Client: The site on this Actinomycetes DUF402 domain-containing protein mixes nonpolar side chains, exposed backbone and charges of both signs. How does a minibinder suit all of them at once?

The target sequence is: MSIGETPTSVRLSKVKRPGGVLWFDLQQVAHDDAGTWLRGPVGSPWAAPHDSGGLSVPIVVLLAADRPWVAWWVGDPTDRRLEIDVCLPPEAVEGGWRYVDLELDPVRHEGDGRVEIEDWDEFEQACRHGWMTSDDATLAQTTAERCAEVLRQGTEPWLGRGWDMLRESP

The starting binder is: MRLTADEYSELIIILQYIQRELREQGRNTKIVDALIKIAEEGYNDEKFEKKISRFKGFLQSNR

Modelled complex:
Amino acid sequence: MSIGETPTSVRLSKVKRPGGVLWFDLQQVAHDDAGTWLRGPVGSPWAAPHDSGGLSVPIVVLLAADRPWVAWWVGDPTDRRLEIDVCLPPEAVEGGWRYVDLELDPVRHEGDGRVEIEDWDEFEQACRHGWMTSDDATLAQTTAERCAEVLRQGTEPWLGRGWDMLRESP
Amino acid sequence: MRLTADEYSELIIILQYIQRELREQGRNTKIVDALIKIAEEGYNDEKFEKKISRFKGFLQSNR
Repeated sequence: MSIGETPTSVRLSKVKRPGGVLWFDLQQVAHDDAGTWLRGPVGSPWAAPHDSGGLSVPIVVLLAADRPWVAWWVGDPTDRRLEIDVCLPPEAVEGGWRYVDLELDPVRHEGDGRVEIEDWDEFEQACRHGWMTSDDATLAQTTAERCAEVLRQGTEPWLGRGWDMLRESP
Repeated sequence: MRLTADEYSELIIILQYIQRELREQGRNTKIVDALIKIAEEGYNDEKFEKKISRFKGFLQSNR
């Protein structure tokens, strides 16, 4: 919390089907009516199967257990963007959070306001291989379309709050 | 010799078809199950390598 004590260390794990985990060691900086806010300064550790490193740009993440998406504000100076991972509702676990990625990523690029849903090819392959149930696929498409509309409208208060939290990063 | 992600994807489809046919016949699927796992690992390795390469400005690799 930006007005409280030292931020709590949190591991955020993105689970990919048919297997593998991409995880990030982040800091919980707030919890409010929009959900749980995590921050990753430059250098924050990440790992995937057979690779690891540190973040090259700062990020902010917003998530909640009661909705099937996780929002990522990406502080790339050449392409500031808000990427939403459509997913099964995140689960609180020991030491952090985990969520199962459903492939579709609504994205808003801040430079020109363009909104698109990315990774349709990965979504279609997951469906083709049976890694995604028909219920998961319906949830993913419905959520992606709703999130893209939210990004286009730009009216939710948490949209701007994520950018504010990036700017407050040390 | 490594296959591409697309080649692994096609291999998985073929193996899943064989697995379903064996199950419908009540036959043992142990070897096909193992081959599917191997192909899925190959697919994941190719997909994660490509995803990390595409996100150079986001994820900085130690490699």

Consultant: It uses two helices, then a loop and a short strand. All structures and effects on binding here are computed, not measured. Each variant is compared with the current lead, initially the starting binder.

Client: What does I to L at position 12, in the first helix, do?

Consultant: Predicted affinity is about the same. Isoleucine rests against target H129 and W131, while leucine keeps only W131. With nearby hydrogen bonds also shifting, there is no net advantage, and I12 stays.

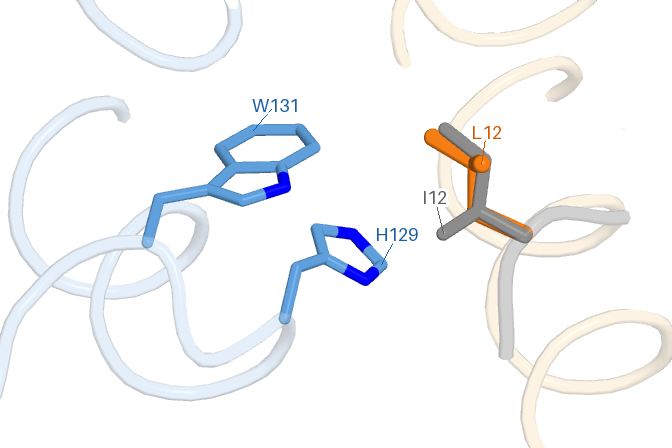
I to L at position 12, with the old side chain gray, the new one orange, and target H129 and W131 blue. Each close-up shows one of several predicted models, with close polar atoms joined by dashes; a bond that most other predictions lack is treated as absent in the text.

Client: And D to A at position 45, in the second helix?

Consultant: Expected affinity hardly moves. Alanine gives up aspartate's hydrogen bond to target H50, which suggests that the bond contributes little.

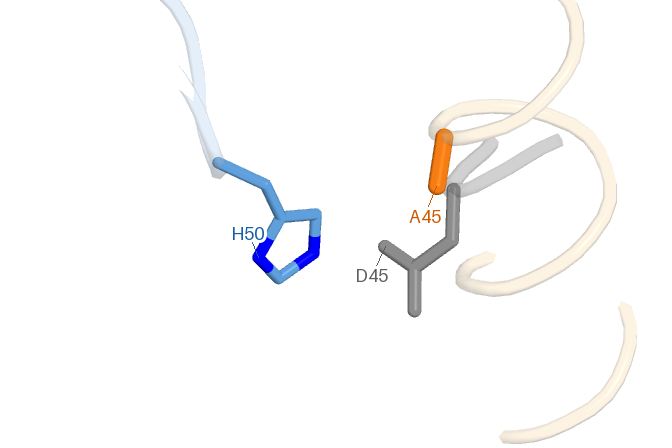
D to A at position 45, beside target H50.

Client: How about E to S at position 10, in the first helix?

Consultant: Predicted affinity holds steady. Serine loses the salt bridge to target R128 and finds no lasting replacement, so this charge pair appears dispensable.

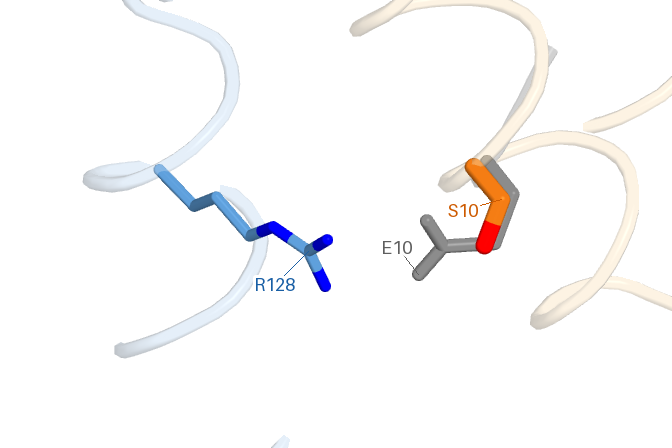
E to S at position 10, with target R128.

Client: What of K to M at position 51, in the second helix?

Consultant: This mutation is expected to enhance affinity. Lysine pairs with target E122 but also sits near the positive target K16. Neutral methionine instead nestles against target L22, and binder D6 and Y43 replace S9 as hydrogen-bond partners of target Q125. Less repulsion and added nonpolar contact probably outweigh the lost salt bridge. This variant becomes the current lead.

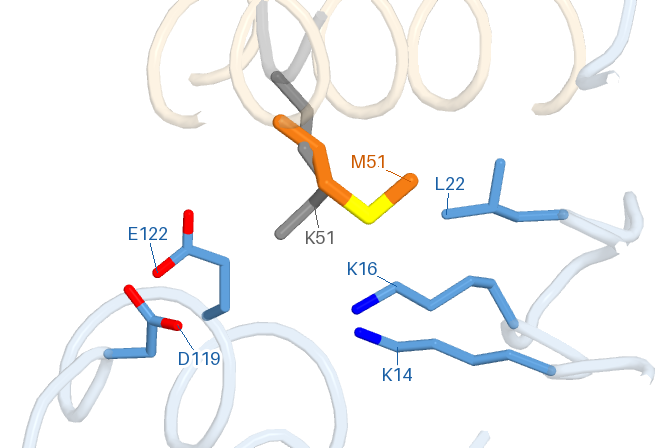
K to M at position 51, among target K16, L22 and E122.

Client: And Q to R at position 16, in the first helix?

Consultant: No real change in affinity is predicted. Glutamine hydrogen-bonds to the backbone of target H129, whereas arginine has no stable partner. The loss seems tolerable, but Q16 stays.

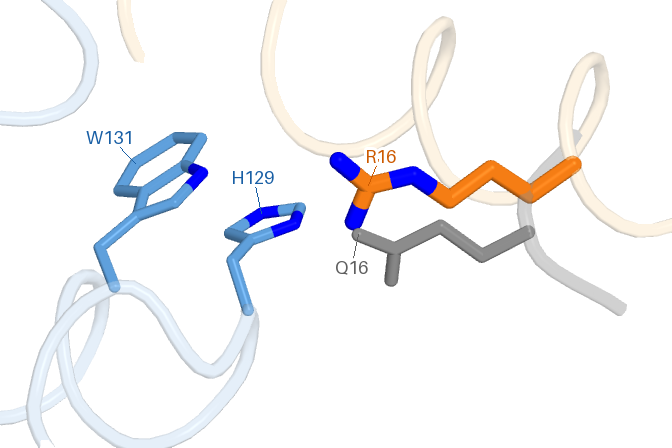
Q to R at position 16, near target H129 and W131.

Client: What about R to N at position 63, the binder's C-terminus?

Consultant: Modelled affinity is similar. The shorter asparagine drops a hydrogen bond to the backbone of target H50 and only grazes target D51. A chain end may be too mobile for that bond to matter much.

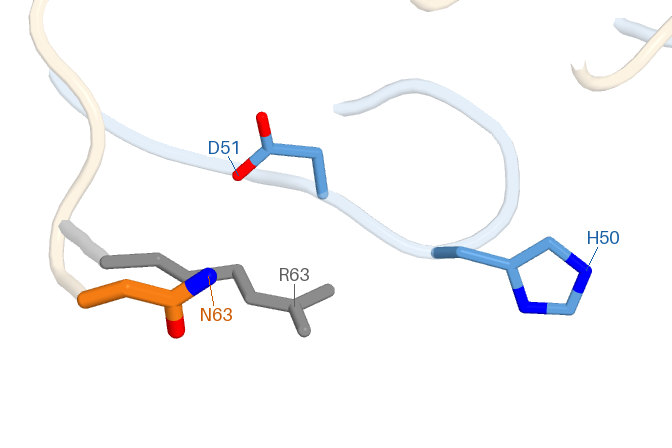
R to N at position 63, with target H50 and D51.

Client: How does F to R at position 55, in the second helix, fare?

Consultant: Predicted affinity increases greatly. Phenylalanine scarcely reaches target R81 and E83, but arginine forms a salt bridge with E83, apparently putting an idle position to use. Binder K47 also switches from target E122 to E103, bonds to the backbone of target R17 and nears target K16, so the gain may involve that rearrangement too. R55 joins M51 in the current lead.

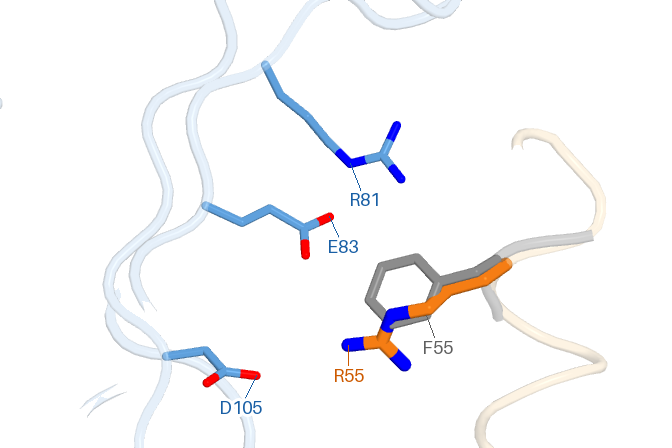
F to R at position 55, with target R81, E83 and D105.

Client: And F to Y at position 58, in the loop after that helix?

Consultant: Expected affinity stays level. Phenylalanine lies against target L55, V57, I59 and V74. The more polar tyrosine retains the valines and the backbone hydrogen bond with target S56, which seems sufficient.

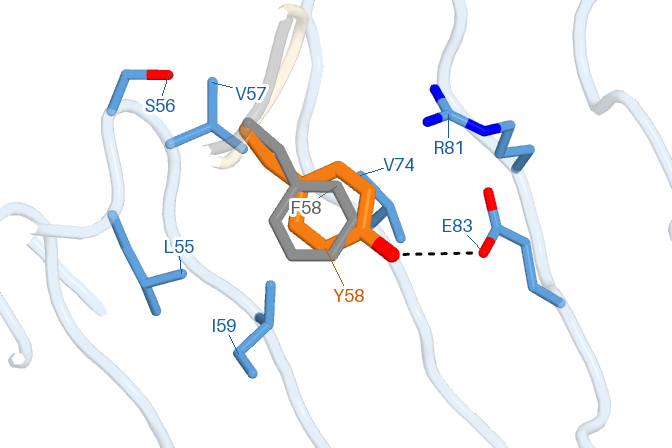
F to Y at position 58, among target L55, S56, V57, I59 and V74.

Client: What happens with S to F at position 9, in the first helix?

Consultant: Predicted affinity decreases. The ring touches target Q125, R128 and H129 but sacrifices serine's hydrogen bond to H129. Binder I13 and Q16 also lose contacts with that histidine, and binder E40 loses its hydrogen bond to target W131. The bulk probably unsettles its neighbors, and S9 stays.

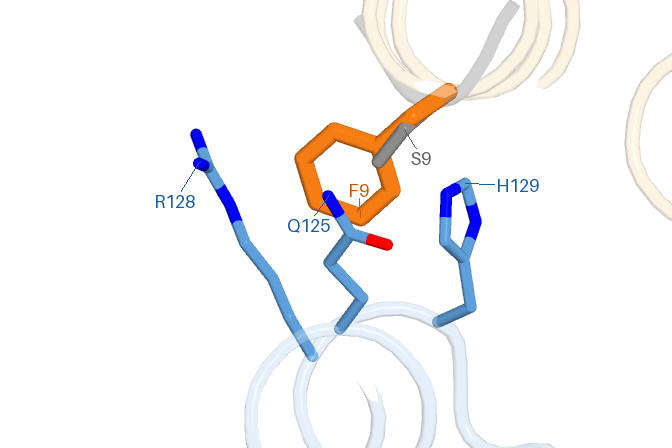
S to F at position 9, facing target Q125, R128 and H129.

Client: And S to H at position 61, in the strand?

Consultant: That is expected to reduce affinity. Both residues hydrogen-bond to target D51, so the contacts leave the drop unexplained. Serine is retained.

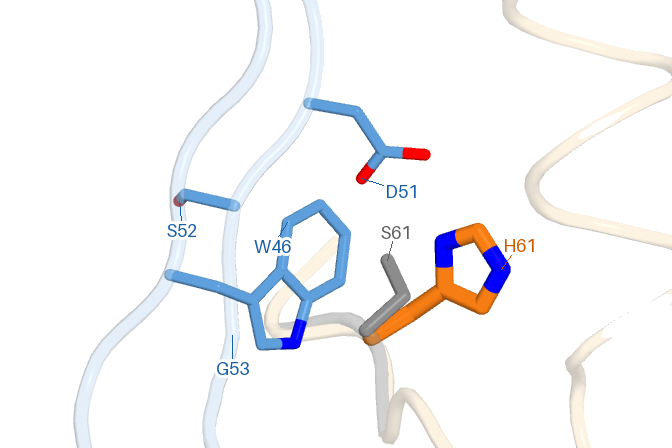
S to H at position 61, near target W46, D51, S52 and G53.

Client: Back in the loop, what about F to I at position 58?

Consultant: Predicted affinity is essentially unchanged. Like tyrosine, isoleucine lets go of target L55 and I59 while keeping V57, V74 and the backbone pairing with S56. An aromatic ring seems optional here.

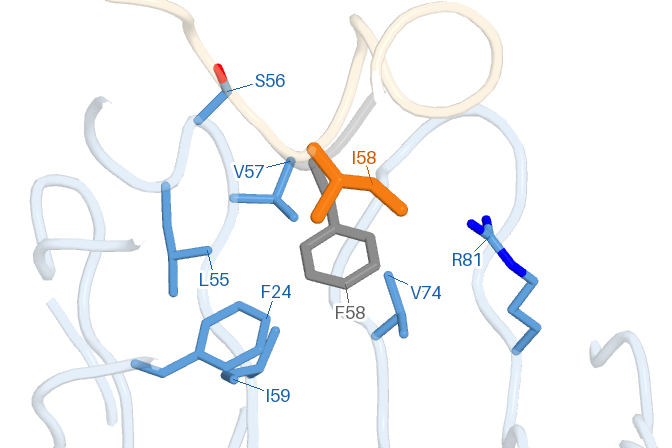
F to I at position 58, with target L55, S56, V57, I59 and V74.

Client: What does K to R at position 47, in the second helix, do?

Consultant: It leaves expected affinity much as it is. Either residue pairs with target E103 and bonds to the backbone of target R17. Arginine adds contact with target K16 and E122, but its positive charge still lies close to that of K16.

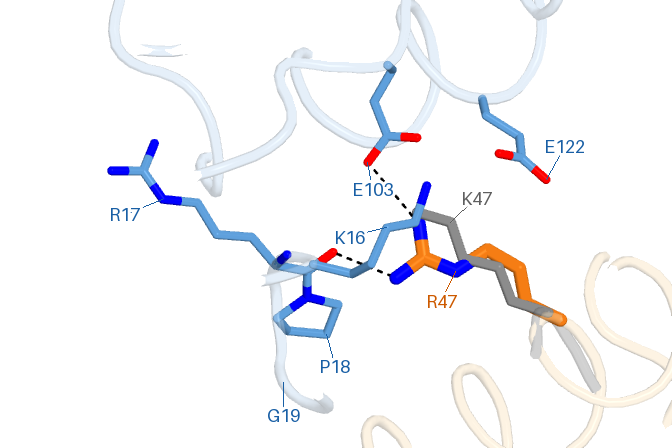
K to R at position 47, among target K16, R17, E103 and E122.

Client: And S to K at position 9?

Consultant: Predicted affinity decreases sharply. Lysine lies along target Q125 and H129, and its backbone bonds to H129, but serine's side-chain hydrogen bond is gone. Together with phenylalanine, this suggests a spot suited to a small polar residue. A positive charge near target R128 might add to the penalty.

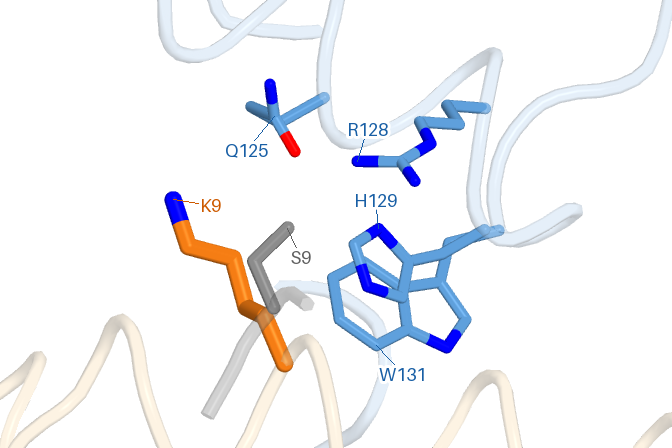
S to K at position 9, with target Q125, R128, H129 and W131.

Client: How about F to D at position 48, in the second helix?

Consultant: The mutation is expected to reduce affinity. Phenylalanine spreads across target K16, G20, V21, A48 and P49. Aspartate trades all that for a salt bridge with K16, and binder K47 loses its bond to target R17. The charge pair apparently cannot replace the ring's broad fit, so F48 stays.

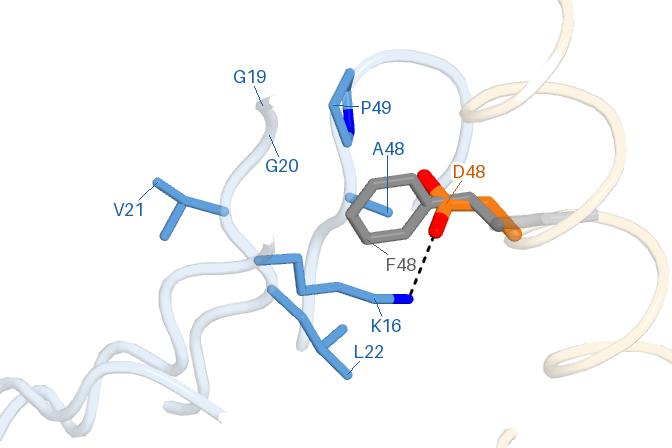
F to D at position 48, among target K16, G20, V21, A48 and P49.

Client: And R to M at position 54, in the same helix?

Consultant: Little difference in affinity is predicted. Methionine forfeits the salt bridge to target D119 and makes no persistent contact, so that bridge seems to add little.

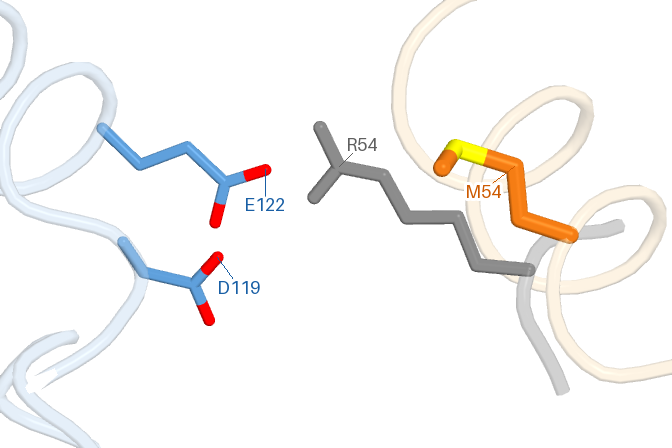
R to M at position 54, near target D119 and E122.

Client: What of I to S at position 13, in the first helix?

Consultant: This is expected to enhance affinity by a large margin. Isoleucine leans on target R128 and H129, whereas serine hardly meets them. Meanwhile, the backbone of binder S9 and the side chain of binder Q16 gain hydrogen bonds to H129, although binder E10 loses its bridge to R128. The smaller residue plausibly lets the helix settle around the histidine. The current lead now carries S13, M51 and R55.

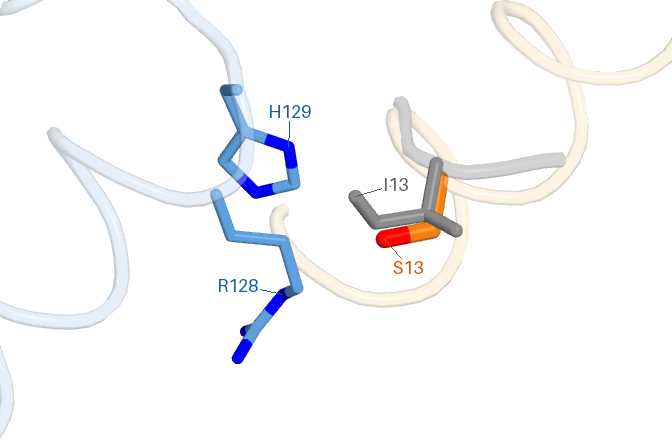
I to S at position 13, beside target R128 and H129.

Client: How does N to M at position 44, in the second helix, fare?

Consultant: Predicted affinity barely shifts. Asparagine touches target P18 and G19 and hydrogen-bonds to the G19 backbone. Methionine keeps only the proline contact, at no evident cost.

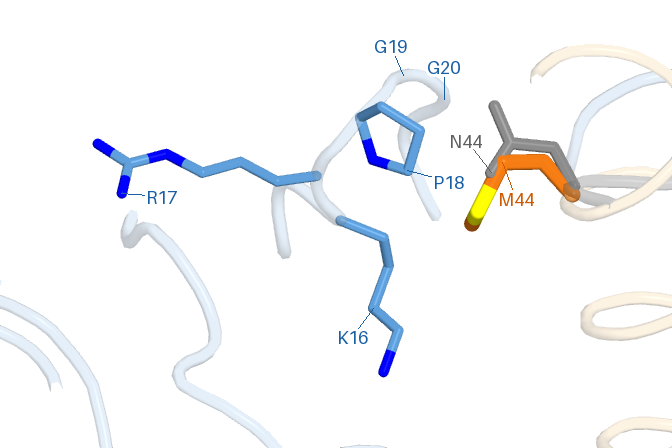
N to M at position 44, by target P18 and G19.

Client: And N to L at position 44?

Consultant: Here predicted affinity decreases. Leucine touches target P18 and G19 without the hydrogen bond. Methionine lacks that bond too, so its loss alone is an unlikely cause. Leucine's branched, nonpolar end may fit this target loop less well.

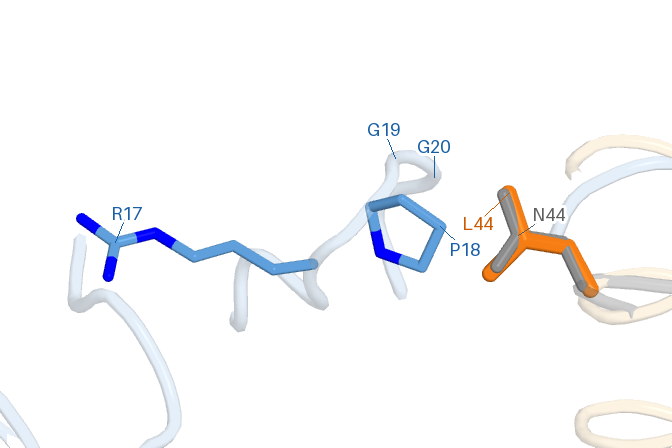
N to L at position 44, with target R17, P18, G19 and G20.

Client: What about Q to K at position 60, in the strand?

Consultant: Expected affinity is about equal. Both residues use their backbone to hydrogen-bond with target W46 and G54, which probably explains why the side chain matters little.

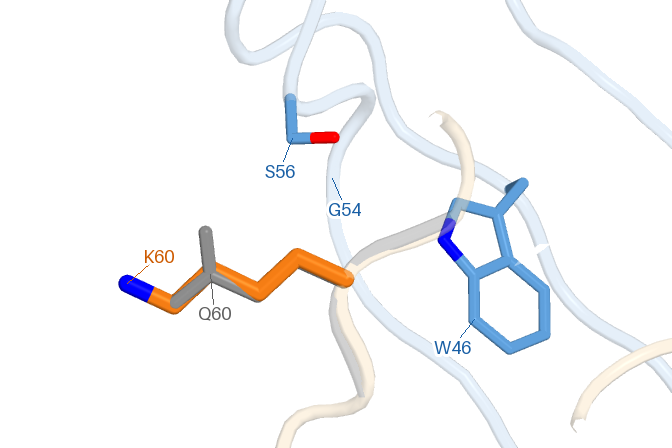
Q to K at position 60, near target W46, G54 and S56.

Client: Which design comes out best overall?

Consultant: The one combining I to S at position 13, K to M at position 51 and F to R at position 55. Its predicted affinity is far above the starting binder's, and its interface is modelled with confidence.

Its sequence is: MRLTADEYSELISILQYIQRELREQGRNTKIVDALIKIAEEGYNDEKFEKMISRRKGFLQSNR

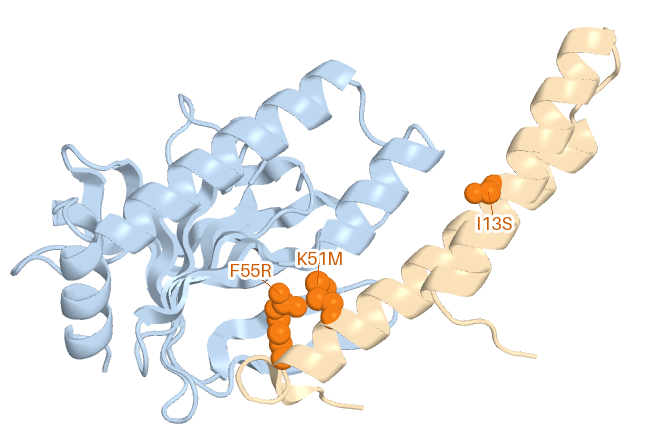
The whole final complex, with the target pale blue, the binder pale orange and the side chains that differ from the start as orange spheres.

Client: So what does this target want from a binder?

Consultant: In the binder's second helix, the predictions favor a broad nonpolar side chain at 48, a neutral, nonpolar one at 51 beside target L22, and a positive one at 55 facing target E83. In the first helix, they favor small polar residues at 9 and 13, which seem to leave room for hydrogen bonds to target H129. The loop and strand supply backbone pairing at 58, 60 and 62, with several sizeable side chains able to cover the target's valines from 58.

They disfavor phenylalanine or lysine at 9, leucine at 44, aspartate at 48 and histidine at 61. Salt bridges need judging individually: the one from 55 accompanies a large predicted gain, those from 10 and 54 appear expendable, and one from 48 does not make up for lost packing.